Engineer: A phenylalanine sits on one of the target's helices, at a site rich in lysines and arginines. The target is a ribonuclease P protein component from an unclassified member of candidate division Zixibacteria, possibly just one domain of it, and the binder is an antibody Fv.

The target sequence is MKDESLPKLLILKSKKEFEEVFEKGSRKSSGNLTIYCYTSNQPGIKFGFLADKRIKKSVSRNKLKRWLREIVRKNKEKFSSGQKTIFFAKKEALDKTYWDLYADFEKLFE

The starting design is VH: QVQLQESGPGLVKPSETLSLTCTVSGGSVSNTALEWGWIRQPPGKGLEWIGSIYYGESPSYNPSLKSRVTISVDTSKNQFSLKMNSMTAADTAVYYCARAQPLIVVGPELEFTMTFVYWGQGTLVTVSS VL: QSALTQPPSVSGAPGQRVAISCTGSSATISDDNYVHWYQQLPRTAPKLLIYGNDQRYSGVPDRFSGSQSGTSASLVITGLQPEDEADYFCQSWDSDLDAKVFGTGTKVTVL

Folding the sequences together gives this model.
């Protein structure tokens, strides 16, 4: 069975790509999750994943980012062409479950 | 290009209220990813953060000033404002508006920090009888 | 009293190295936050120089560098130039006050 991660084409990778979303986009927060979203004229959807620096262990930060990737992968239909979305796991997410993050995701996309 | 310009009175009498506005061009005050701040500098002295606001959220204030400061946003004019009550001679300063934005910190992992990148020219406010 | 202390002034001849310290506490400078540095040329607004402890902002010459260790941060200028004569301020977030705080400021004089 192949890893069910998001295709690499759909991932924001560069400093410039992240900064475009921050500079031109908007922010929403719910509980343990903040999203930044910018809709451009260019077709396609892109995603970025970050975790709060105050989560000291890299294993914990990587786990949260992995959970967010999985949530997004299962919900790609909620995104429209041109959208670039950064998902930020807040420090409060450290002690939470995948399903707590999923609930926050659902609130942000109601 | 983003530009910020402070406007308001240059002279305020003791005990009166200061009202300043910052007009934003080349960008939008309603961009919720950005932080809109007020910073002051007494003549010949250092910088003091007064407070900041994200559009649609409650402002954050310097605890030493919180009781007499209000920051607000007016999207129709693309402005944000500072109101400071009970002015005294100690409040004489150059007042700056500024925009903070997330900047990416390069390292083993991508991180970001909110940093004041764009500043207005500043406006001198003198408190004198 | 400011939570971030800097020397009031430092000086150097053109080409020399100067360093500006920014001394805080575990509440103002730690592994959990970032220190930023601003340059203020005479009679102008502050300008972002260094962010995130050691990242140069766009257009900032390589002779400027920043670092953080323990509860202190440092801005170093190598190859000092006449146009570097300015005031320099560090800035961080104070976790006890939930407030942004600026350092006391350092005037750099080029001899």
């Amino acid at each position: 069975m192949k890893d069910e991660s998001l295709p690499k084409l759909l991932i924001l990778k560069s400093k410039k790509e992240f900064e475009e979303v921050f500079e031109k986009g908007s922010r929403k927060s719910s509980g343990n999750l903040t999203i930044y979203c910018y809709t451009s004229n260019q077709p396609g959807i892109k995603f970025g994943f970050l975790a709060d620096k105050r989560i000291k262990k890299s294993v914990s930060r990587n786990k949260l980012k992995r959970w967010l990737r999985e949530i997004v992968r299962k919900n790609k239909e909620k995104f429209s062409s041109g959208q670039k979305t950064i998902f930020f796991a807040k420090k409060e997410a450290l002690d939470k479950t995948y399903w707590d993050l999923y609930a926050d995701f659902e609130k942000l996309f109601e | 290009q983003v530009q910020l310009q402070e406007s308001g009175p240059g002279l305020v009498k003791p005990s009166e209220t200061l009202s300043l506005t910052c007009t934003v061009s080349g960008g939008s005050v309603s961009n919720t990813a950005l932080e809109w701040g007020w910073i002051r500098q007494p003549p010949g002295k250092g910088l003091e953060w007064i407070g900041s606001i994200y559009y649609g959220e409650s402002p954050s204030y310097n605890p030493s000033l919180k009781s007499r400061v209000t920051i607000s946003v007016d999207t129709s004019k693309n402005q944000f404002s500072l109101k400071m009550n009970s002015m005294t001679a100690a409040d004489t300063a150059v007042y700056y508006c500024a925009r903070a934005q997330p900047l990416i910190v390069v390292g083993p992992e991508l991180e970001f920090t909110m940093t004041f990148v764009y500043w207005g020219q500043g406006t001198l406010v003198t408190v004198s009888s | 009293q400011s939570a971030l202390t800097q020397p009031p002034s430092v000086s150097g001849a053109p080409g020399q190295r100067v360093a500006i310290s920014c001394t805080g506490s575990s509440a103002t400078i730690s592994d959990d936050n970032y220190v930023h540095w601003y340059q203020q040329l005479p009679r102008t607004a502050p300008k972002l120089l260094i962010y995130g402890n050691d990242q140069r902002y766009s257009g900032v010459p390589d002779r400027f560098s920043g670092s953080q260790s323990g509860t202190s941060a440092s801005l170093v200028i190598t190859g000092l130039q006449p146009e570097d004569e300015a005031d320099y301020f560090c800035q961080s977030w104070d976790s006890d006050l939930d407030a942004k705080v600026f350092g006391t400021g350092t005037k750099v004089t080029v001899l």

How do the two meet?

Analyst: That residue is Phe22, part of a hydrophobic patch with Phe18, Tyr36, Leu50 and Phe88. CDR-H3 covers the patch, while other loops reach basic residues such as Arg27, Lys53 and Arg54. H: and L: mark the antibody's heavy and light chains, each numbered sequentially, and residues without a prefix are the target's. The structures are computed, as is every verdict on whether binding rises, falls or holds; nothing is measured.

Engineer: What does H:R99N do in CDR-H3?

Analyst: It ranks far worse than the starting design. H:Arg99 only grazes Glu23, yet with asparagine there the complex cannot be modelled reliably. So faint a contact hardly explains the result. The arginine may support the loop's shape, or its charge may matter near Glu23.

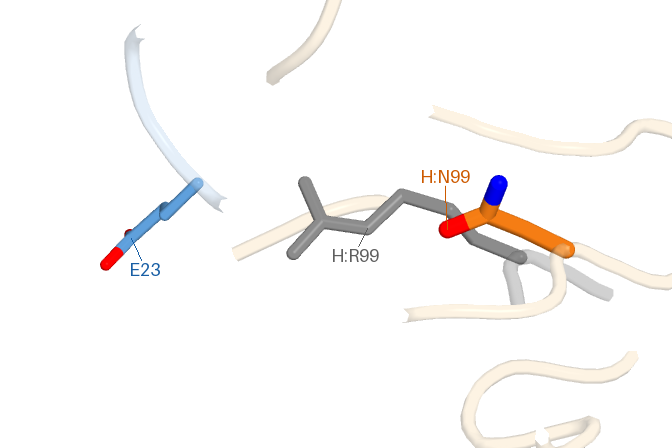
H:R99N is shown with Glu23, with the old side chain in gray, the new one in orange and the target in blue. Throughout, dashed lines are the polar contacts of just the one model drawn; the text follows the consensus of the predictions, so the two can differ.

Engineer: And L:D32E, in CDR-L1?

Analyst: Predicted binding is reduced. L:Asp32 lies against Arg54 in a target loop. The longer glutamate keeps that contact and adds a salt bridge to Lys56. That looks favorable, so the contacts don't account for the drop, and the starting design remains the current lead.

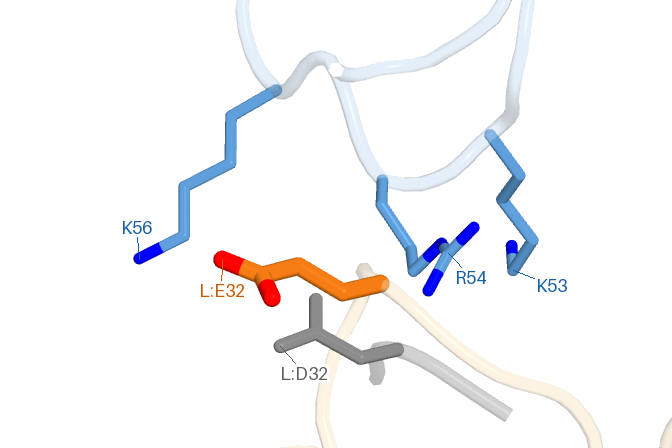
L:D32E is shown with the target's Lys53, Arg54 and Lys56.

Engineer: How does H:L110F fare in CDR-H3?

Analyst: It ranks better and becomes the current lead. The leucine touches only Phe18, whereas the phenylalanine also reaches Ser14 and Lys15. Elsewhere, H:Ile104 gains contact with Glu19, including a backbone hydrogen bond, and the backbone of L:Asp31 bonds to Lys53. The broader ring may help seat the loop in this setting, though the benefit could also come from those other adjustments.

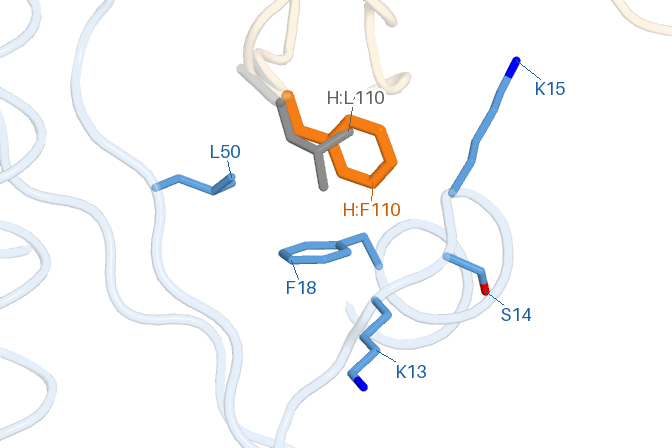
H:L110F is shown with the target's Lys13, Ser14, Lys15, Phe18 and Leu50.

Engineer: What about H:I104Y, in the same loop?

Analyst: This is predicted to weaken binding sharply. H:Ile104 nestles against Lys15, Phe18, Glu19 and Phe22, along one face of the helix. With tyrosine, no dependable binding arrangement emerges. I infer that the space suits a compact, branched hydrophobic side chain and cannot take a long ring with a polar tip.

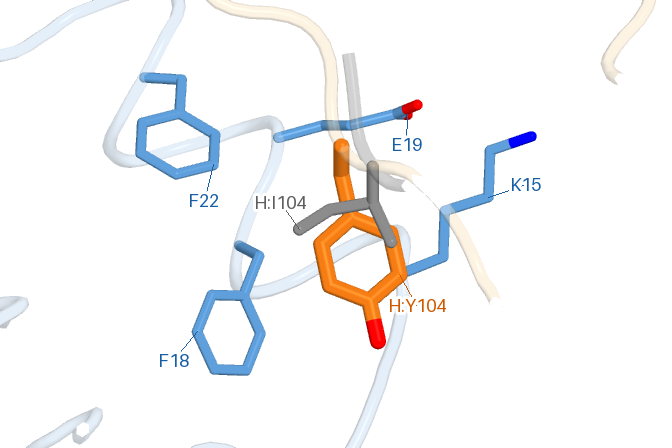
H:I104Y is shown with the target's Lys15, Phe18, Glu19 and Phe22.

Engineer: What happens with L:Y34K in CDR-L1?

Analyst: Predicted binding is greatly reduced. L:Tyr34 rests against Lys53, and the lysine variant yields no trustworthy model of the complex. An aromatic ring makes a good surface for a lysine side chain to lie along. The substitution removes that surface and probably brings like charges together.

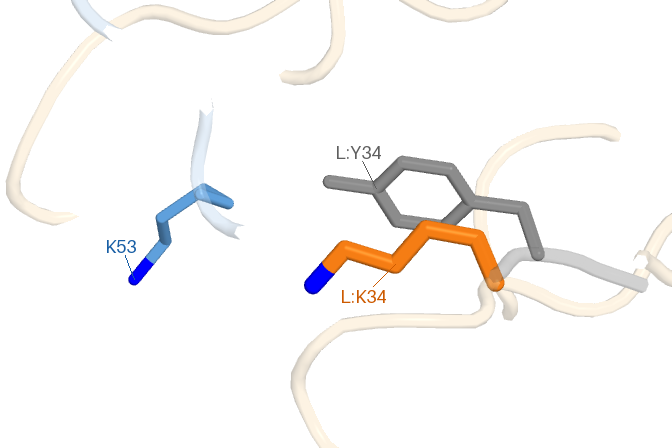
L:Y34K is shown with the target's Lys53.

Engineer: And L:Y51T, in the framework?

Analyst: It ranks worse. L:Tyr51 hydrogen-bonds to Lys15, while threonine makes no lasting contact, presumably because it is too short. The heavy chain's contacts shift too. H:Val106 picks up Lys15 and H:Phe110 picks up Lys13, but H:Asn31 loses its bonds to the backbone of Glu23 and Gly25, and H:Arg99 loses the salt bridge it makes to Glu23 in the current lead.

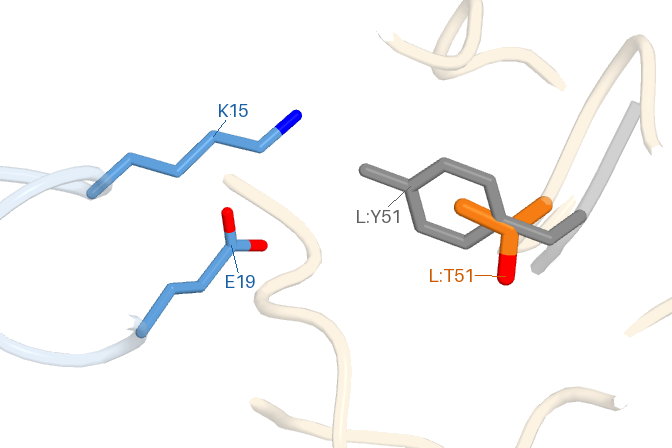
L:Y51T is shown with the target's Lys15 and Glu19.

Engineer: Back in CDR-H3, what does H:F112P do?

Analyst: Predicted binding is greatly improved, and this variant becomes the current lead. The phenylalanine contacts Phe22, Tyr36, Leu50 and Phe88. Proline gives up Tyr36 but keeps the rest, and neighboring H:Glu111 gains a salt bridge to Arg61. Proline restricts the backbone while still offering a nonpolar ring, so it may hold the loop in a shape that suits the patch.

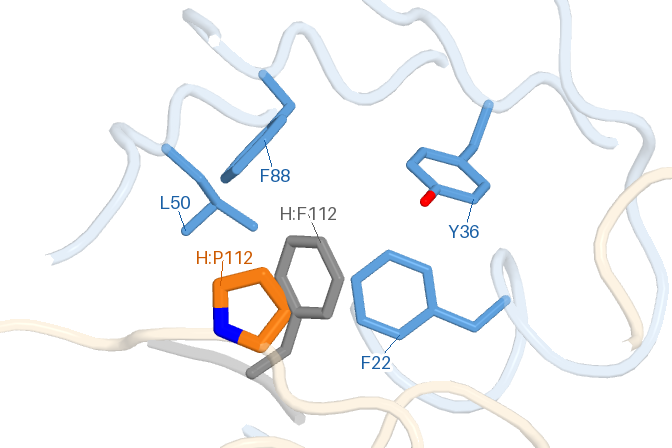
H:F112P is shown with the target's Phe22, Tyr36, Leu50 and Phe88.

Engineer: How about H:P102L, earlier in that loop?

Analyst: It is predicted to strengthen binding. The proline touches only Phe22, and leucine extends to Tyr36 as well, although H:Asn31 loses its bond to the Gly25 backbone. Leucine plausibly covers the aromatic surface that position 112 no longer reaches. The current lead now carries H:L110F+H:F112P+H:P102L.

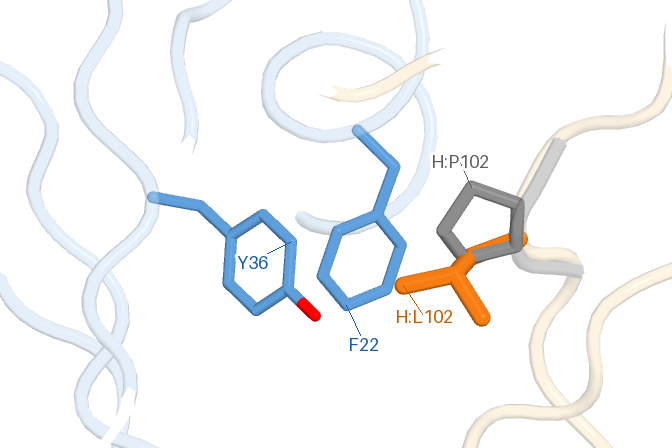
H:P102L is shown with the target's Phe22 and Tyr36.

Engineer: What comes of H:Y118I, at the end of CDR-H3?

Analyst: Predicted binding is unchanged, so the current lead keeps its tyrosine. H:Tyr118 merely brushes Glu23, and isoleucine has no consistent contact with the target. This position seems peripheral, with little to lose.

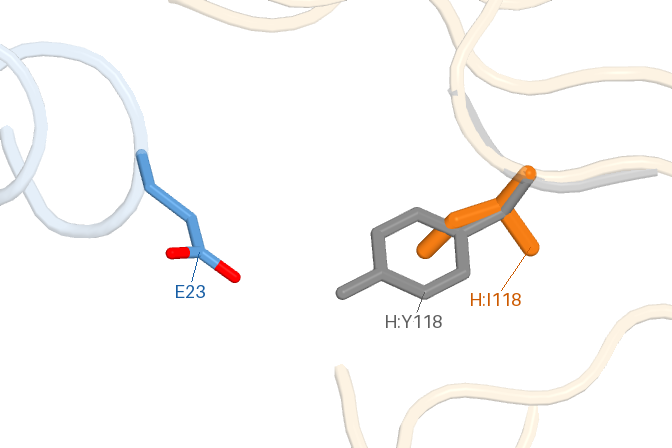
H:Y118I is shown with the target's Glu23.

Engineer: And H:V106D, in the middle of that loop?

Analyst: It ranks about the same and is not carried forward. The valine leans on Lys15, but aspartate forms no stable contact despite its complementary charge. H:Glu111 gains a hydrogen bond to the Lys53 backbone and L:Gln55 gains one to Lys15, while H:Ala33 loses touch with Tyr36. These shifts may roughly cancel.

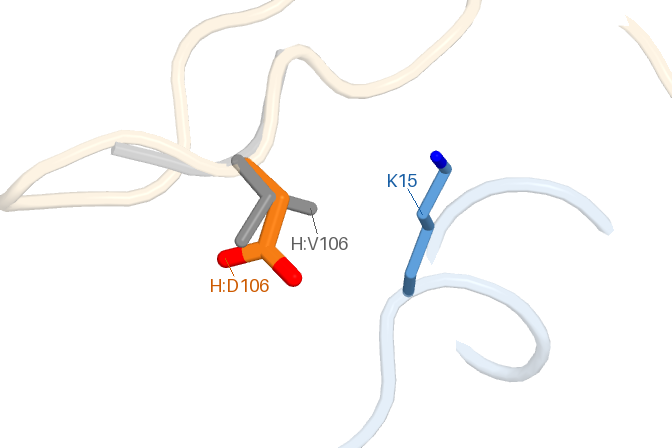
H:V106D is shown with the target's Lys15.

Engineer: What does L:D32E do when made on the current lead?

Analyst: This time predicted binding is unchanged, and the aspartate stays. L:Asp32 now already bridges to Lys56 as well as touching Arg54. Glutamate keeps both and lies against Lys56 too, but L:Asp31 loses its backbone hydrogen bonds to Lys53 and Lys56. The extra length brings no predicted advantage in either background.

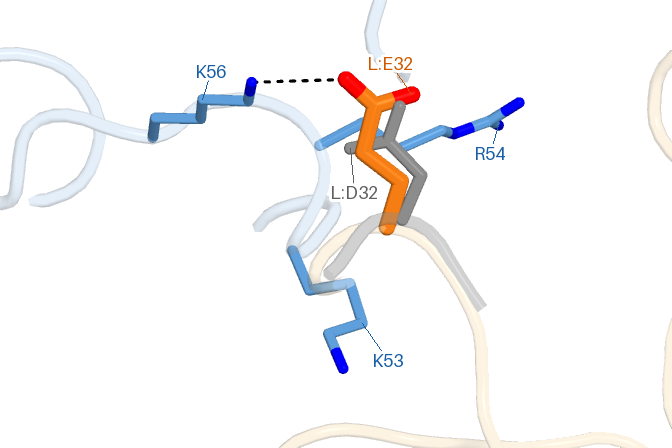
L:D32E is shown with the target's Lys53, Arg54 and Lys56.

Engineer: What about restoring the original leucine with H:F110L?

Analyst: The variant ranks about level with the current lead, which retains phenylalanine. The ring spans Lys13, Ser14, Lys15 and Phe18, while leucine touches Phe18 alone. The earlier advantage of phenylalanine therefore appears to depend on context. With positions 102 and 112 changed, the loop may sit well enough without the extra contact.

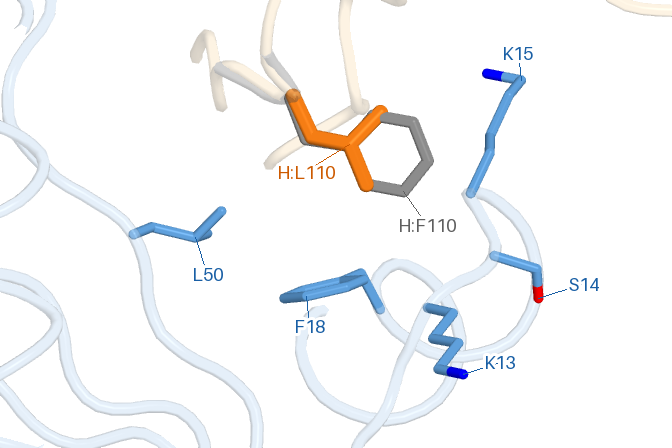
H:F110L is shown with the target's Lys13, Ser14, Lys15, Phe18 and Leu50.

Engineer: How does H:V106E fare?

Analyst: Predicted binding is unchanged, and valine remains. Glutamate preserves valine's contact with Lys15 and adds a salt bridge to it. An exposed ion pair often gains little over the same charges surrounded by water, which may apply here. Valine, aspartate and glutamate all rank alike, suggesting a tolerant position.

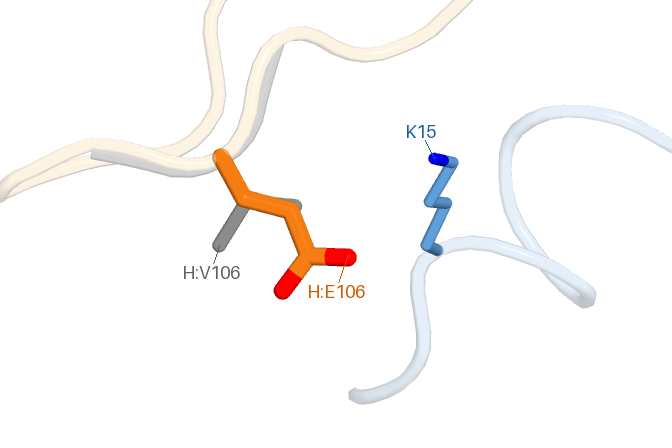
H:V106E is shown with the target's Lys15.

Engineer: And L:Y51H, in the framework?

Analyst: It ranks about the same, so tyrosine is kept. Histidine maintains the hydrogen bond to Lys15, and H:Glu111 gains one to the Lys53 backbone. Taken with the threonine result, this suggests that the position needs a polar group with enough reach, which either ring can supply.

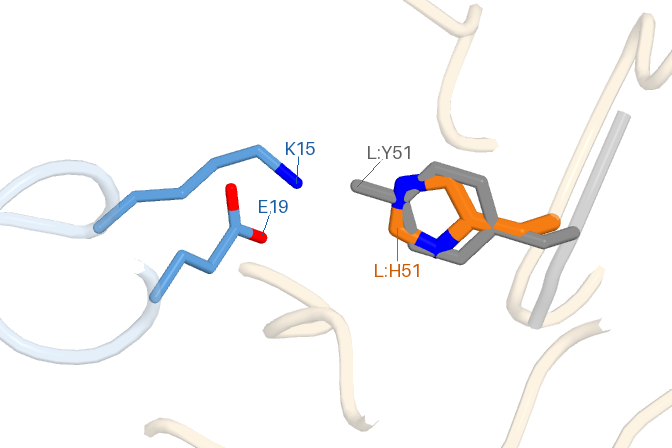
L:Y51H is shown with the target's Lys15 and Glu19.

Engineer: Which design is best overall?

Analyst: The one carrying H:L110F+H:F112P+H:P102L. It ranks far better than the start and its interface is modelled with confidence, though whether it really binds is unknown.

Its sequence is VH: QVQLQESGPGLVKPSETLSLTCTVSGGSVSNTALEWGWIRQPPGKGLEWIGSIYYGESPSYNPSLKSRVTISVDTSKNQFSLKMNSMTAADTAVYYCARAQLLIVVGPEFEPTMTFVYWGQGTLVTVSS VL: QSALTQPPSVSGAPGQRVAISCTGSSATISDDNYVHWYQQLPRTAPKLLIYGNDQRYSGVPDRFSGSQSGTSASLVITGLQPEDEADYFCQSWDSDLDAKVFGTGTKVTVL

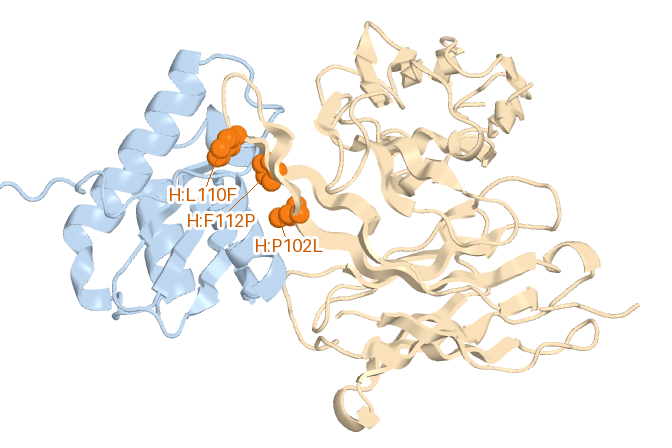
The whole final complex is shown with the target in pale blue, the binder in pale orange and the side chains that differ from the start as orange spheres.

Engineer: So what does this target want from a binder?

Analyst: The predictions favor a well-fitted hydrophobic CDR-H3 over the patch around Phe22. That means compact H:Ile104 along the helix, H:Leu102 reaching Tyr36, and H:Pro112 against Phe22, Leu50 and Phe88. With those in place, either phenylalanine or leucine serves at heavy-chain position 110, beside Phe18.

Around that core, they favor keeping H:Arg99 near Glu23, aromatic L:Tyr34 against Lys53, and tyrosine or histidine at light-chain position 51 to bond with Lys15. Acidic side chains meet the basic rim in the final model: L:Asp32 pairs with Lys56, H:Glu57 with Arg27, and H:Glu109 with Arg61 and Lys65, though the last two are untested by substitution.

They argue against a bulky ring in place of H:Ile104, a positive charge facing Lys53, and short replacements for H:Arg99 or L:Tyr51. Adding a salt bridge at the rim does not in itself improve predicted binding; the largest predicted gain comes from a smaller, more rigid residue at the hydrophobic core.